The target was a DUF1462 domain-containing protein from Brochothrix, possibly a single domain of it, and the binder was a nanobody.

Target sequence: MKKNVDFFVYGATILCPSCVNMPSSKDTEEWLRAAIGRKFPDQLFSVTYIDIYSPPEDDIHLNMAHQIIEEDLFYPVVVVDNEILTEGQPRLKKVYRYMEDNGYTPVSRKKENVI

Starting nanobody: QVQLVESGGGLVQPGGSLRLSCAASGSIGEISVMGWYRQAPGKQRELVAHIYRNGVANYADSVKGRFTISRDNAKNTVYLQMNSLKPEDTAVYYCNERQFGRDGRRLIYYTVYNSWGQGTQVTVSS

Computed backbone of the complex, before any changes:
């Protein structure tokens, strides 16, 4: 039986003025969900956003939130199977490779701009 | 084992100030977050503030601008300076320390100890 892959995107709102035009960690979670869904259609998975300053109280999410703050990791941080997959801007190659290693079948499409 | 000893609570008039202290002893870890929670009668315990070893602090919205948390890593002590106190700040204040270890293979945090003090009463009343 194939187990669904569940991604967690940890982050916070960027509050500095020079950062105002950068995608939020929440926007990154939404973008990541769409990108995975397009690459692996009709295959169940999840992406969930976690605010590092108000994490759920279970130890897994709480400990990850504390680590991100204590070690000054670059959020958004993408976590799967209780391991950090990426820090900062998600790297789709790593995400897609993880999905394929877990039995997901990618669409075979050549990436071309036809306009 | 970690023991937490709180001090500095008491009775104060609205607009007054108090400074809480909490000293940790026993099995002191290298990675910890220390902080203060409070519980008013009939209410759930809530976070007031906590502070990491690197000095980053996080506050409940209800106390921002009035309370300041700090820590002395050499003394394993956390402080809460409470200014502009209001009757709604009346509660038992609990010191908390959560210590972490790192999984050597995954380099991720896990909780080693989650320790609580006995509480100190803060009463804000005219």
């Amino acid at each position: 039986m194939k187990k669904n892959v569940d991604f967690f995107v940890y982050g916070a709102t960027i509050l500095c003025p020079s950062c105002v035009n950068m995608p939020s960690s929440k926007d990154t979670e939404e973008w990541l969900r769409a990108a995975i869904g397009r690459k692996f259609p009709d295959q169940l998975f999840s992406v969930t956003y976690i605010d590092i300053y108000s994490p759920p109280e279970d130890d897994i999410h709480l400990n990850m939130a504390h680590q991100i703050i204590e070690e000054d990791l670059f959020y958004p941080v993408v976590v799967v199977d209780n391991e950090i997959l990426t820090e900062g801007q998600p790297r789709l190659k790593k995400v897609y490779r993880y999905m394929e290693d877990n039995g997901y079948t990618p669409v075979s499409r050549k990436k071309e701009n036809v306009i | 084992q970690v023991q937490l000893v709180e001090s500095g609570g008491g009775l104060v008039q609205p607009g007054g100030s108090l400074r809480l202290s909490c000293a940790a002893s026993g099995s002191i870890g290298e990675i910890s977050v220390m902080g203060w929670y409070r519980q008013a009668p009939g209410k759930q315990r809530e976070l007031v503030a906590h502070i990491y070893r690197n000095g980053v602090a996080n506050y409940a919205d209800s106390v921002k601008g009035r309370f300041t948390i700090s820590r002395d890593n050499a003394k394993n002590t956390v402080y809460l300076q409470m200014n502009s106190l209001k009757p709604e700040d009346t509660a038992v204040y609990y010191c908390n320390e959560r210590q972490f270890g790192r999984d050597g293979r995954r380099l991720i945090y896990y909780t080693v100890y989650n320790s609580w003090g006995q509480g100190t009463q803060v009463t804000v009343s005219s």

The site centred on a helical stretch of the target from D59 to E71, flanked by Y53 in a loop and by a loop and strand spanning D81 to I84. The starting nanobody met it through CDR2 and CDR3. Numbering is sequential along each chain and follows no antibody scheme. All structures and changes in binding came from computation, not measurement.

## Step 1: I108F

I108F was predicted to weaken binding. In CDR3, I108 had rested against target M64 and N82, whereas the variant could not be placed reliably. The aromatic ring may have been too bulky there.

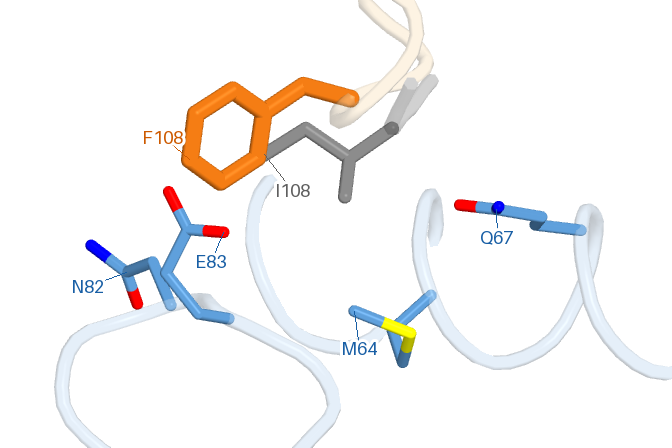
I108F beside target M64, Q67, N82 and E83, with the old side chain gray, the new one orange and target residues blue. The close-ups each come from a single predicted structure, whose polar contacts are dashed; a bond that most other predictions lack is treated as absent in the text.

## Step 2: N58I + L107G

N58I + L107G was predicted to strengthen binding and became the running best. In CDR2, N58 had only grazed target Y53, while isoleucine packed against it, plausibly offering the ring a better nonpolar partner. Binder position 107 kept its backbone hydrogen bond to target Q67. Neither substitution was tested alone.

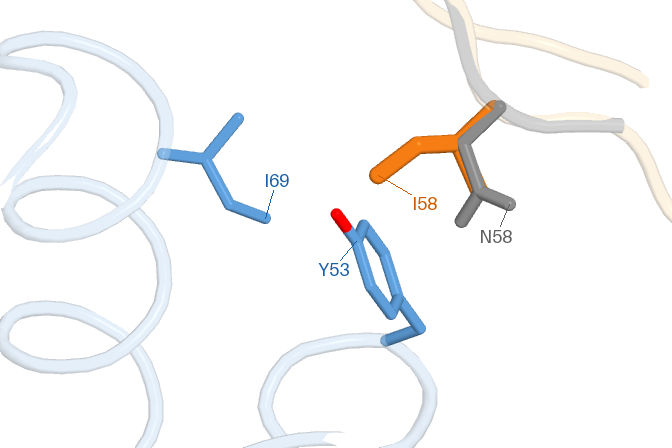
N58I near target Y53 and I69.

## Step 3: Y52H

Y52H strengthened predicted binding and was carried forward. The CDR2 tyrosine had hydrogen-bonded to target H66 and lain against H66, I69 and E70. Histidine still touched H66 and I69 but bonded to E70, which also gained a contact with binder I31. The smaller ring may have been better placed to reach that carboxylate.

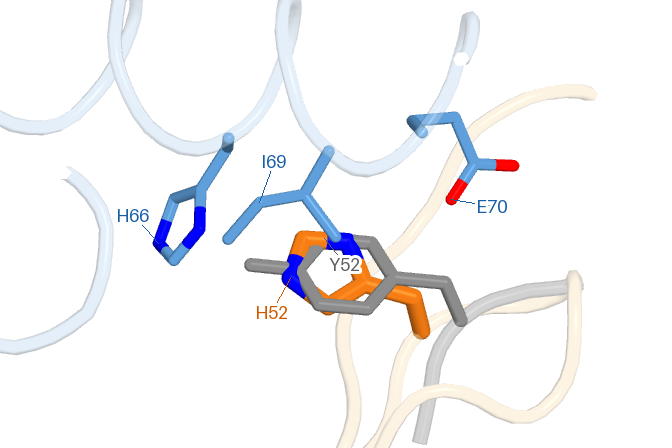
Y52H with target H66, I69 and E70.

## Step 4: H52Y + Q99G

Predicted binding weakened with H52Y + Q99G. Tyrosine moved the hydrogen bond from target E70 back to H66, and binder R98 lost contact with target L62. Binder position 99 made no consistent contact in either form. The result agreed with step 3, although glycine may also have loosened CDR3.

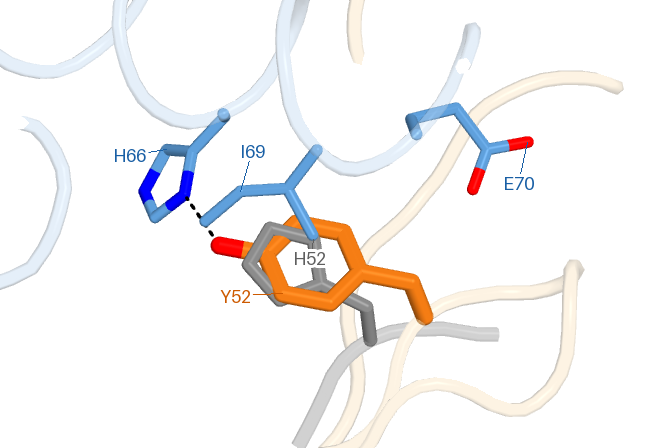
H52Y with target H66, I69 and E70.

## Step 5: I58T

I58T was predicted to weaken binding greatly. Isoleucine's packing against target Y53 gave way to a hydrogen bond with its backbone, and the nanobody shifted. Binder H50, H52 and V56 gained contacts with Y53, while V33 and H52 left target H66, and binder R53 lost its backbone bond to target E70. The new polar contact apparently could not compensate for the lost packing.

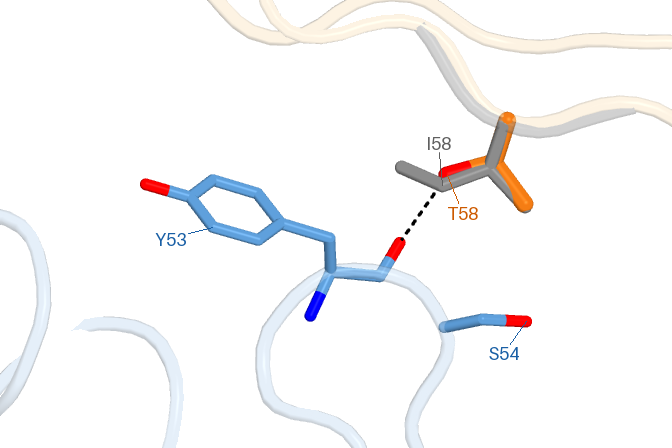
I58T near target Y53 and S54, with the old binder laid onto the new pose.

## Step 6: R98F

R98F brought a large predicted weakening. The CDR3 arginine had formed a salt bridge with target D59 and leaned on L62, and no dependable pose emerged for the variant. Phenylalanine cannot pair with a carboxylate, so losing the charge was a likely cause.

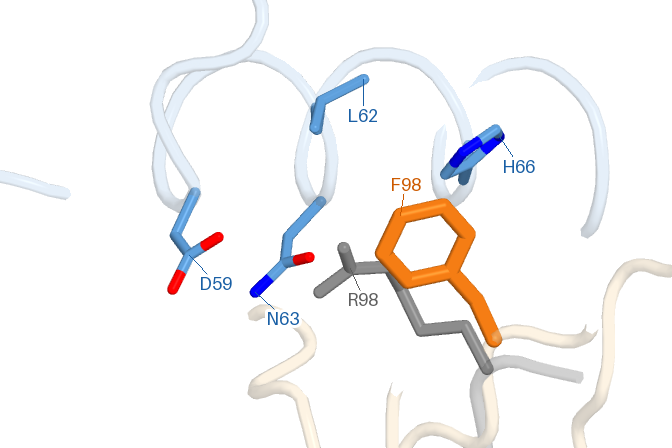
R98F among target D59, L62, N63 and H66.

## Step 7: G107N

G107N left predicted binding about the same, and glycine stayed. Both residues bonded to target Q67 through their backbone, which probably explained why the side chain mattered little.

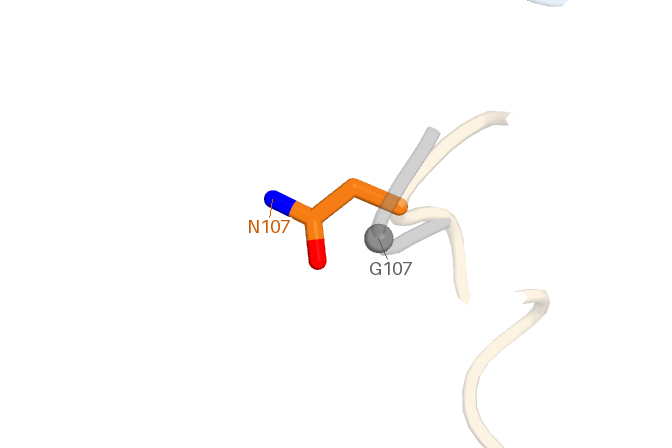
G107N, with no target residue close enough to be drawn.

## Step 8: F100V + G101V

Together, F100V + G101V were predicted to weaken binding sharply. Binder F100 had covered target N63 and H66, while G101 had no stable contact. The variant's placement was uncertain. Valine may have been too short at 100, too restrictive for the loop at 101, or both.

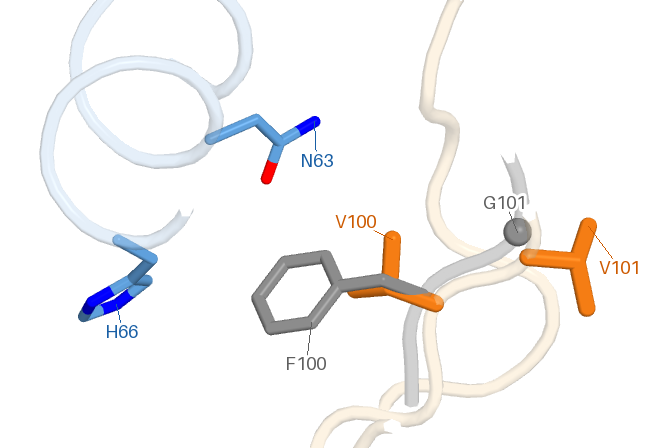
F100V + G101V near target N63 and H66, with the variant laid onto the earlier pose.

## Step 9: F100L + I108T

F100L + I108T was predicted to strengthen binding and became the running best. Leucine preserved the contacts with target N63 and H66. I108 had touched target M64 and I84 in the preceding design; threonine kept M64, lay against N82 and hydrogen-bonded to its backbone and side chain. Binder R106 gained a salt bridge and a hydrogen bond with target D81, while binder R53 and N54 lost bonds to target E70. Threonine's methyl and hydroxyl seemed suited to this partly polar patch, but neither substitution's share was isolated.

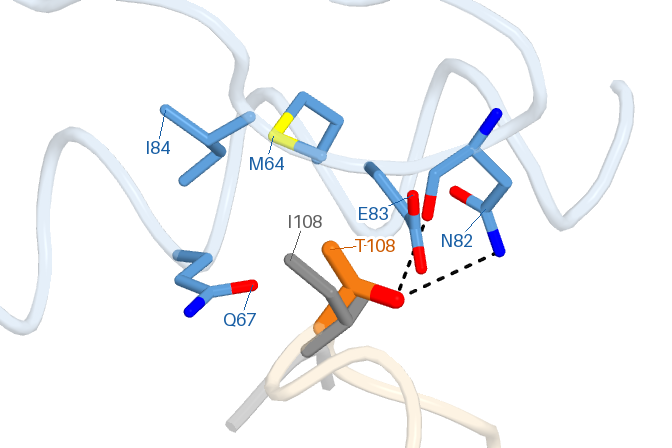
I108T beside target M64, N82 and I84.

## Step 10: T108L + T111L

With T108L + T111L, predicted binding became much weaker. L108 packed against target M64, N82 and I84 without threonine's hydrogen bonds, and binder R106 lost its hold on target D81 and N82. T111 had bonded to target D59 and N63, which leucine scarcely reached. Losing either hydroxyl could have contributed.

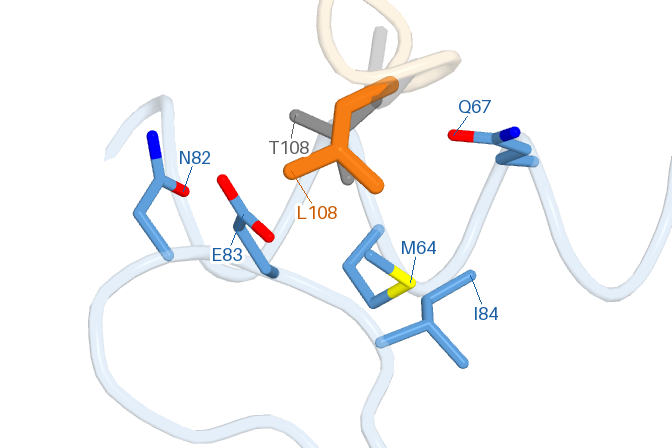
T108L beside target M64, N82 and I84.

## Step 11: L100V + T108S

L100V + T108S was predicted to weaken binding severely. L100 had contacted target N63 and H66, and T108 target M64 and N82, but the variant gave no trustworthy pose. Serine retained a hydroxyl, and valine at 100 had also featured in step 8, casting suspicion on valine without clearing serine.

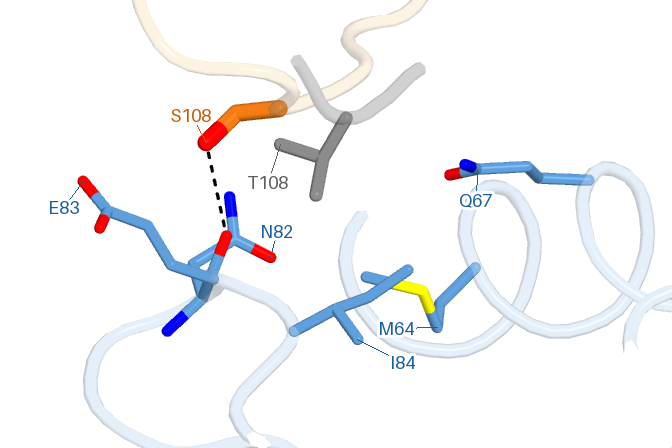
T108S beside target M64, N82 and I84.

## Step 12: L100N

L100N greatly weakened predicted binding. Leucine had lain against target N63 and H66, whereas the variant could not be positioned with confidence. Asparagine is similar in size but polar, suggesting that this contact depended on nonpolar surface.

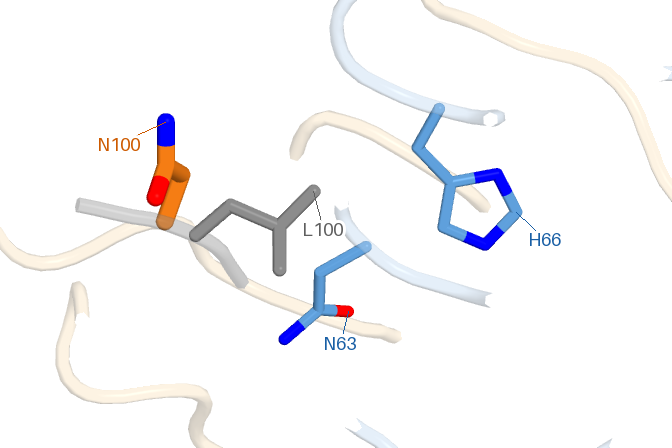
L100N near target N63 and H66, with the variant laid onto the earlier pose.

## Step 13: N54D

For N54D, the prediction was much weaker binding. In CDR2, N54 had hydrogen-bonded to the backbone of target I69, and the variant had no reliable pose. Aspartate lacks the amide's hydrogen-bond donor and would bring negative charge near target E70, either of which could explain the loss.

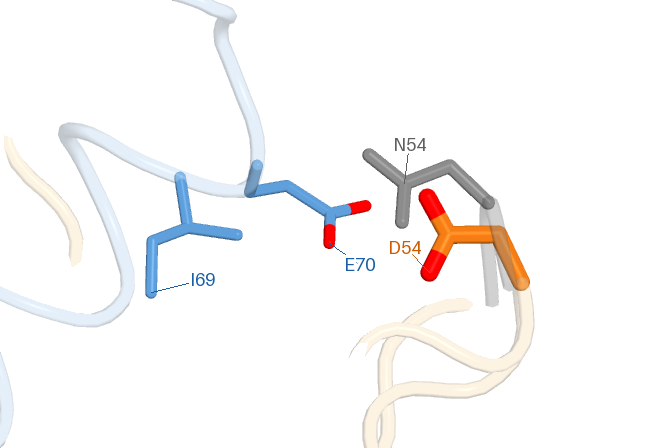
N54D next to target I69 and E70.

## Step 14: S32W + V33N

S32W + V33N was predicted to weaken binding by a wide margin. In CDR1, S32 had just brushed target E70, and V33 had packed against target H66. With the variant's pose unresolved, crowding by tryptophan and loss of valine's nonpolar contact both remained possible causes.

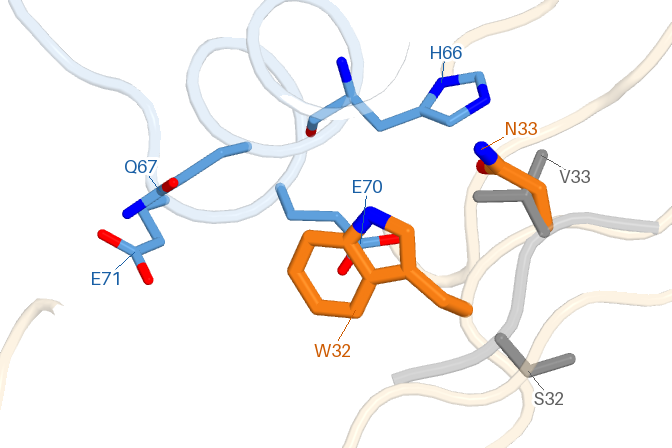
S32W + V33N near target H66, Q67, E70 and E71, with the variant laid onto the earlier pose.

## Step 15: H52Y + G107L

H52Y + G107L restored two starting residues and weakened predicted binding. Tyrosine again bonded to target H66 instead of E70, and L107 kept the backbone bond to target Q67. Nearby, binder R106 lost its packing with target E83, and T108 lost packing and a hydrogen bond with target N82. Tyrosine was already disfavored, though leucine may also have disturbed its neighbours.

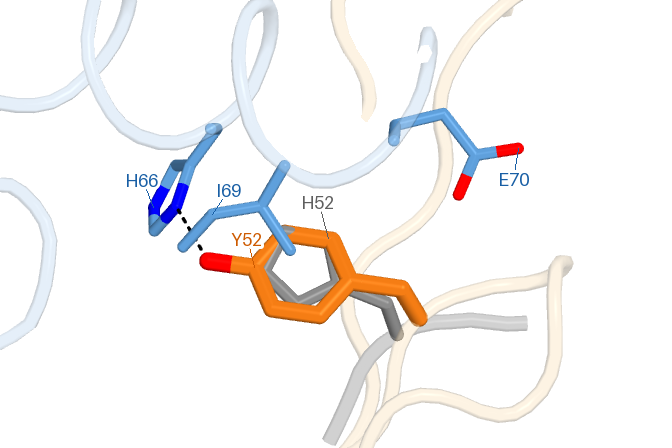
H52Y with target H66, I69 and E70.

## Step 16: R102Q

R102Q was predicted to weaken binding. The CDR3 arginine's salt bridge with target E71 became a hydrogen bond from neutral glutamine. Since contact survived, the charge itself probably mattered.

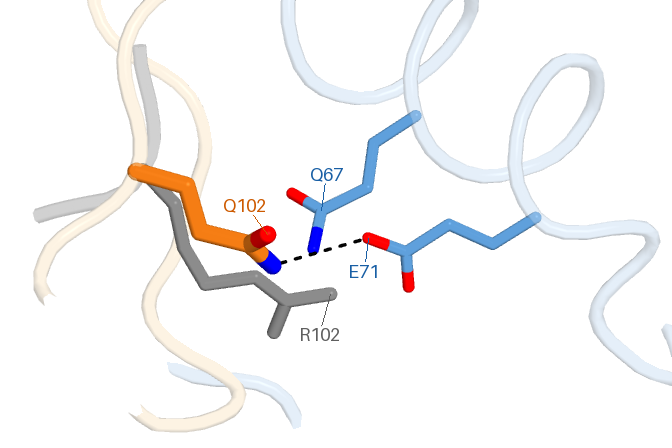
R102Q next to target Q67 and E71.

## Step 17: T108M

T108M led to weaker predicted binding. Methionine reached target M64, V79, N82 and E83 but gave up the hydrogen bonds to N82, and binder R106 again lost its contacts with target D81 and N82. This single substitution suggested that threonine's polar contacts were worth more than broader packing.

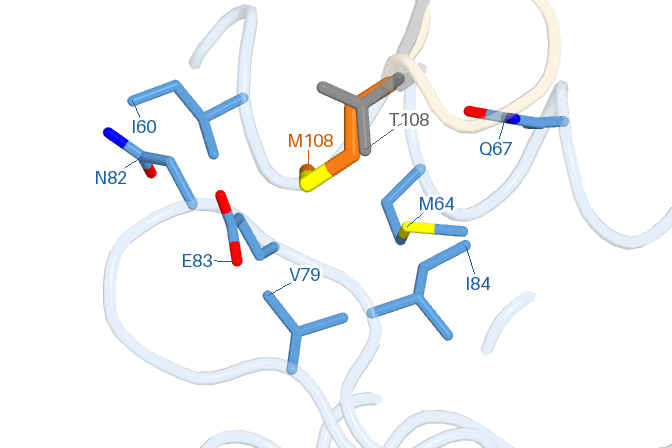
T108M among target M64, V79, N82 and E83.

## Step 18: V56W

V56W made essentially no difference to predicted binding, so valine stayed. Tryptophan kept the CDR2 contact with target I69 and added target Y53. Binder L47 gained contacts with target E57, but binder E46 also approached that like charge, so gains and repulsion may have cancelled.

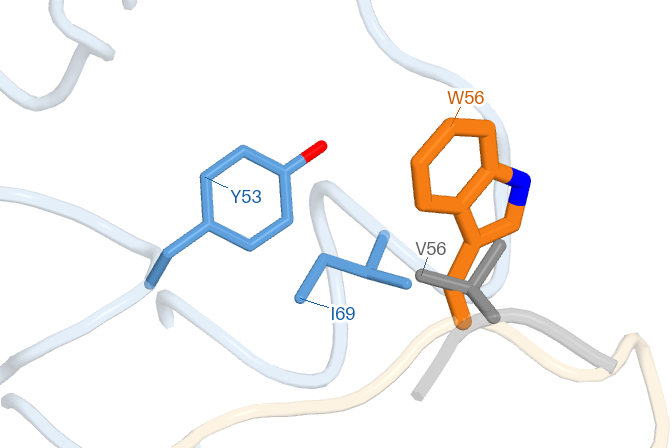
V56W near target Y53 and I69.

## The final design and what this target wants

The best design overall came from step 9. It carried Y52H + N58I + F100L + L107G + I108T, had a confidently modelled interface and was predicted to bind far more strongly than the start.

Final nanobody: QVQLVESGGGLVQPGGSLRLSCAASGSIGEISVMGWYRQAPGKQRELVAHIHRNGVAIYADSVKGRFTISRDNAKNTVYLQMNSLKPEDTAVYYCNERQLGRDGRRGTYYTVYNSWGQGTQVTVSS

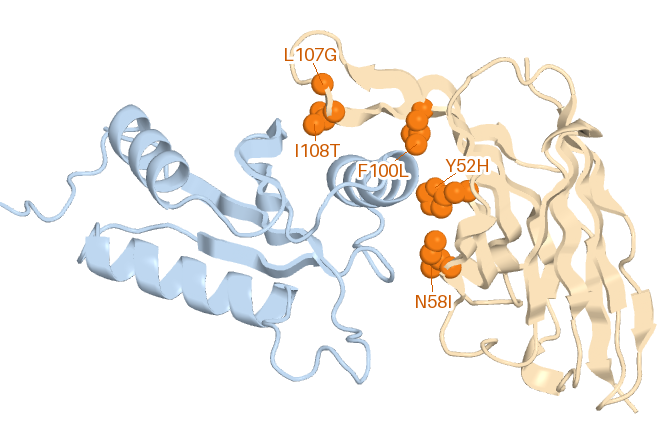
The whole final complex, with the target pale blue, the binder pale orange and side chains that differ from the start as orange spheres.

The predictions favored positive charge opposite the acidic ends of the target's helical stretch, with binder R98 facing D59 and R102 facing E71. Between them, they favored a sizeable nonpolar side chain at binder position 100, leucine or phenylalanine, against target N63 and H66. Binder Y109 lay along this stretch and R106 paired with target D81, though neither was varied. Binder V33 and T111 also made contacts, but were changed only in pairs.

In CDR2, the predictions favored histidine at 52 for target E70, asparagine at 54 for the backbone of target I69, and isoleucine at 58 for target Y53. At binder position 108, the best design used threonine, small and able to hydrogen-bond to target N82. Binder positions 56 and 107 each tolerated a substitution.

The predictions argued against removing the charge at 98 or 102, introducing an acid at 54, making 58 or 100 polar, or placing a bulky hydrophobic residue at 108. Valine at 100 also remained suspect.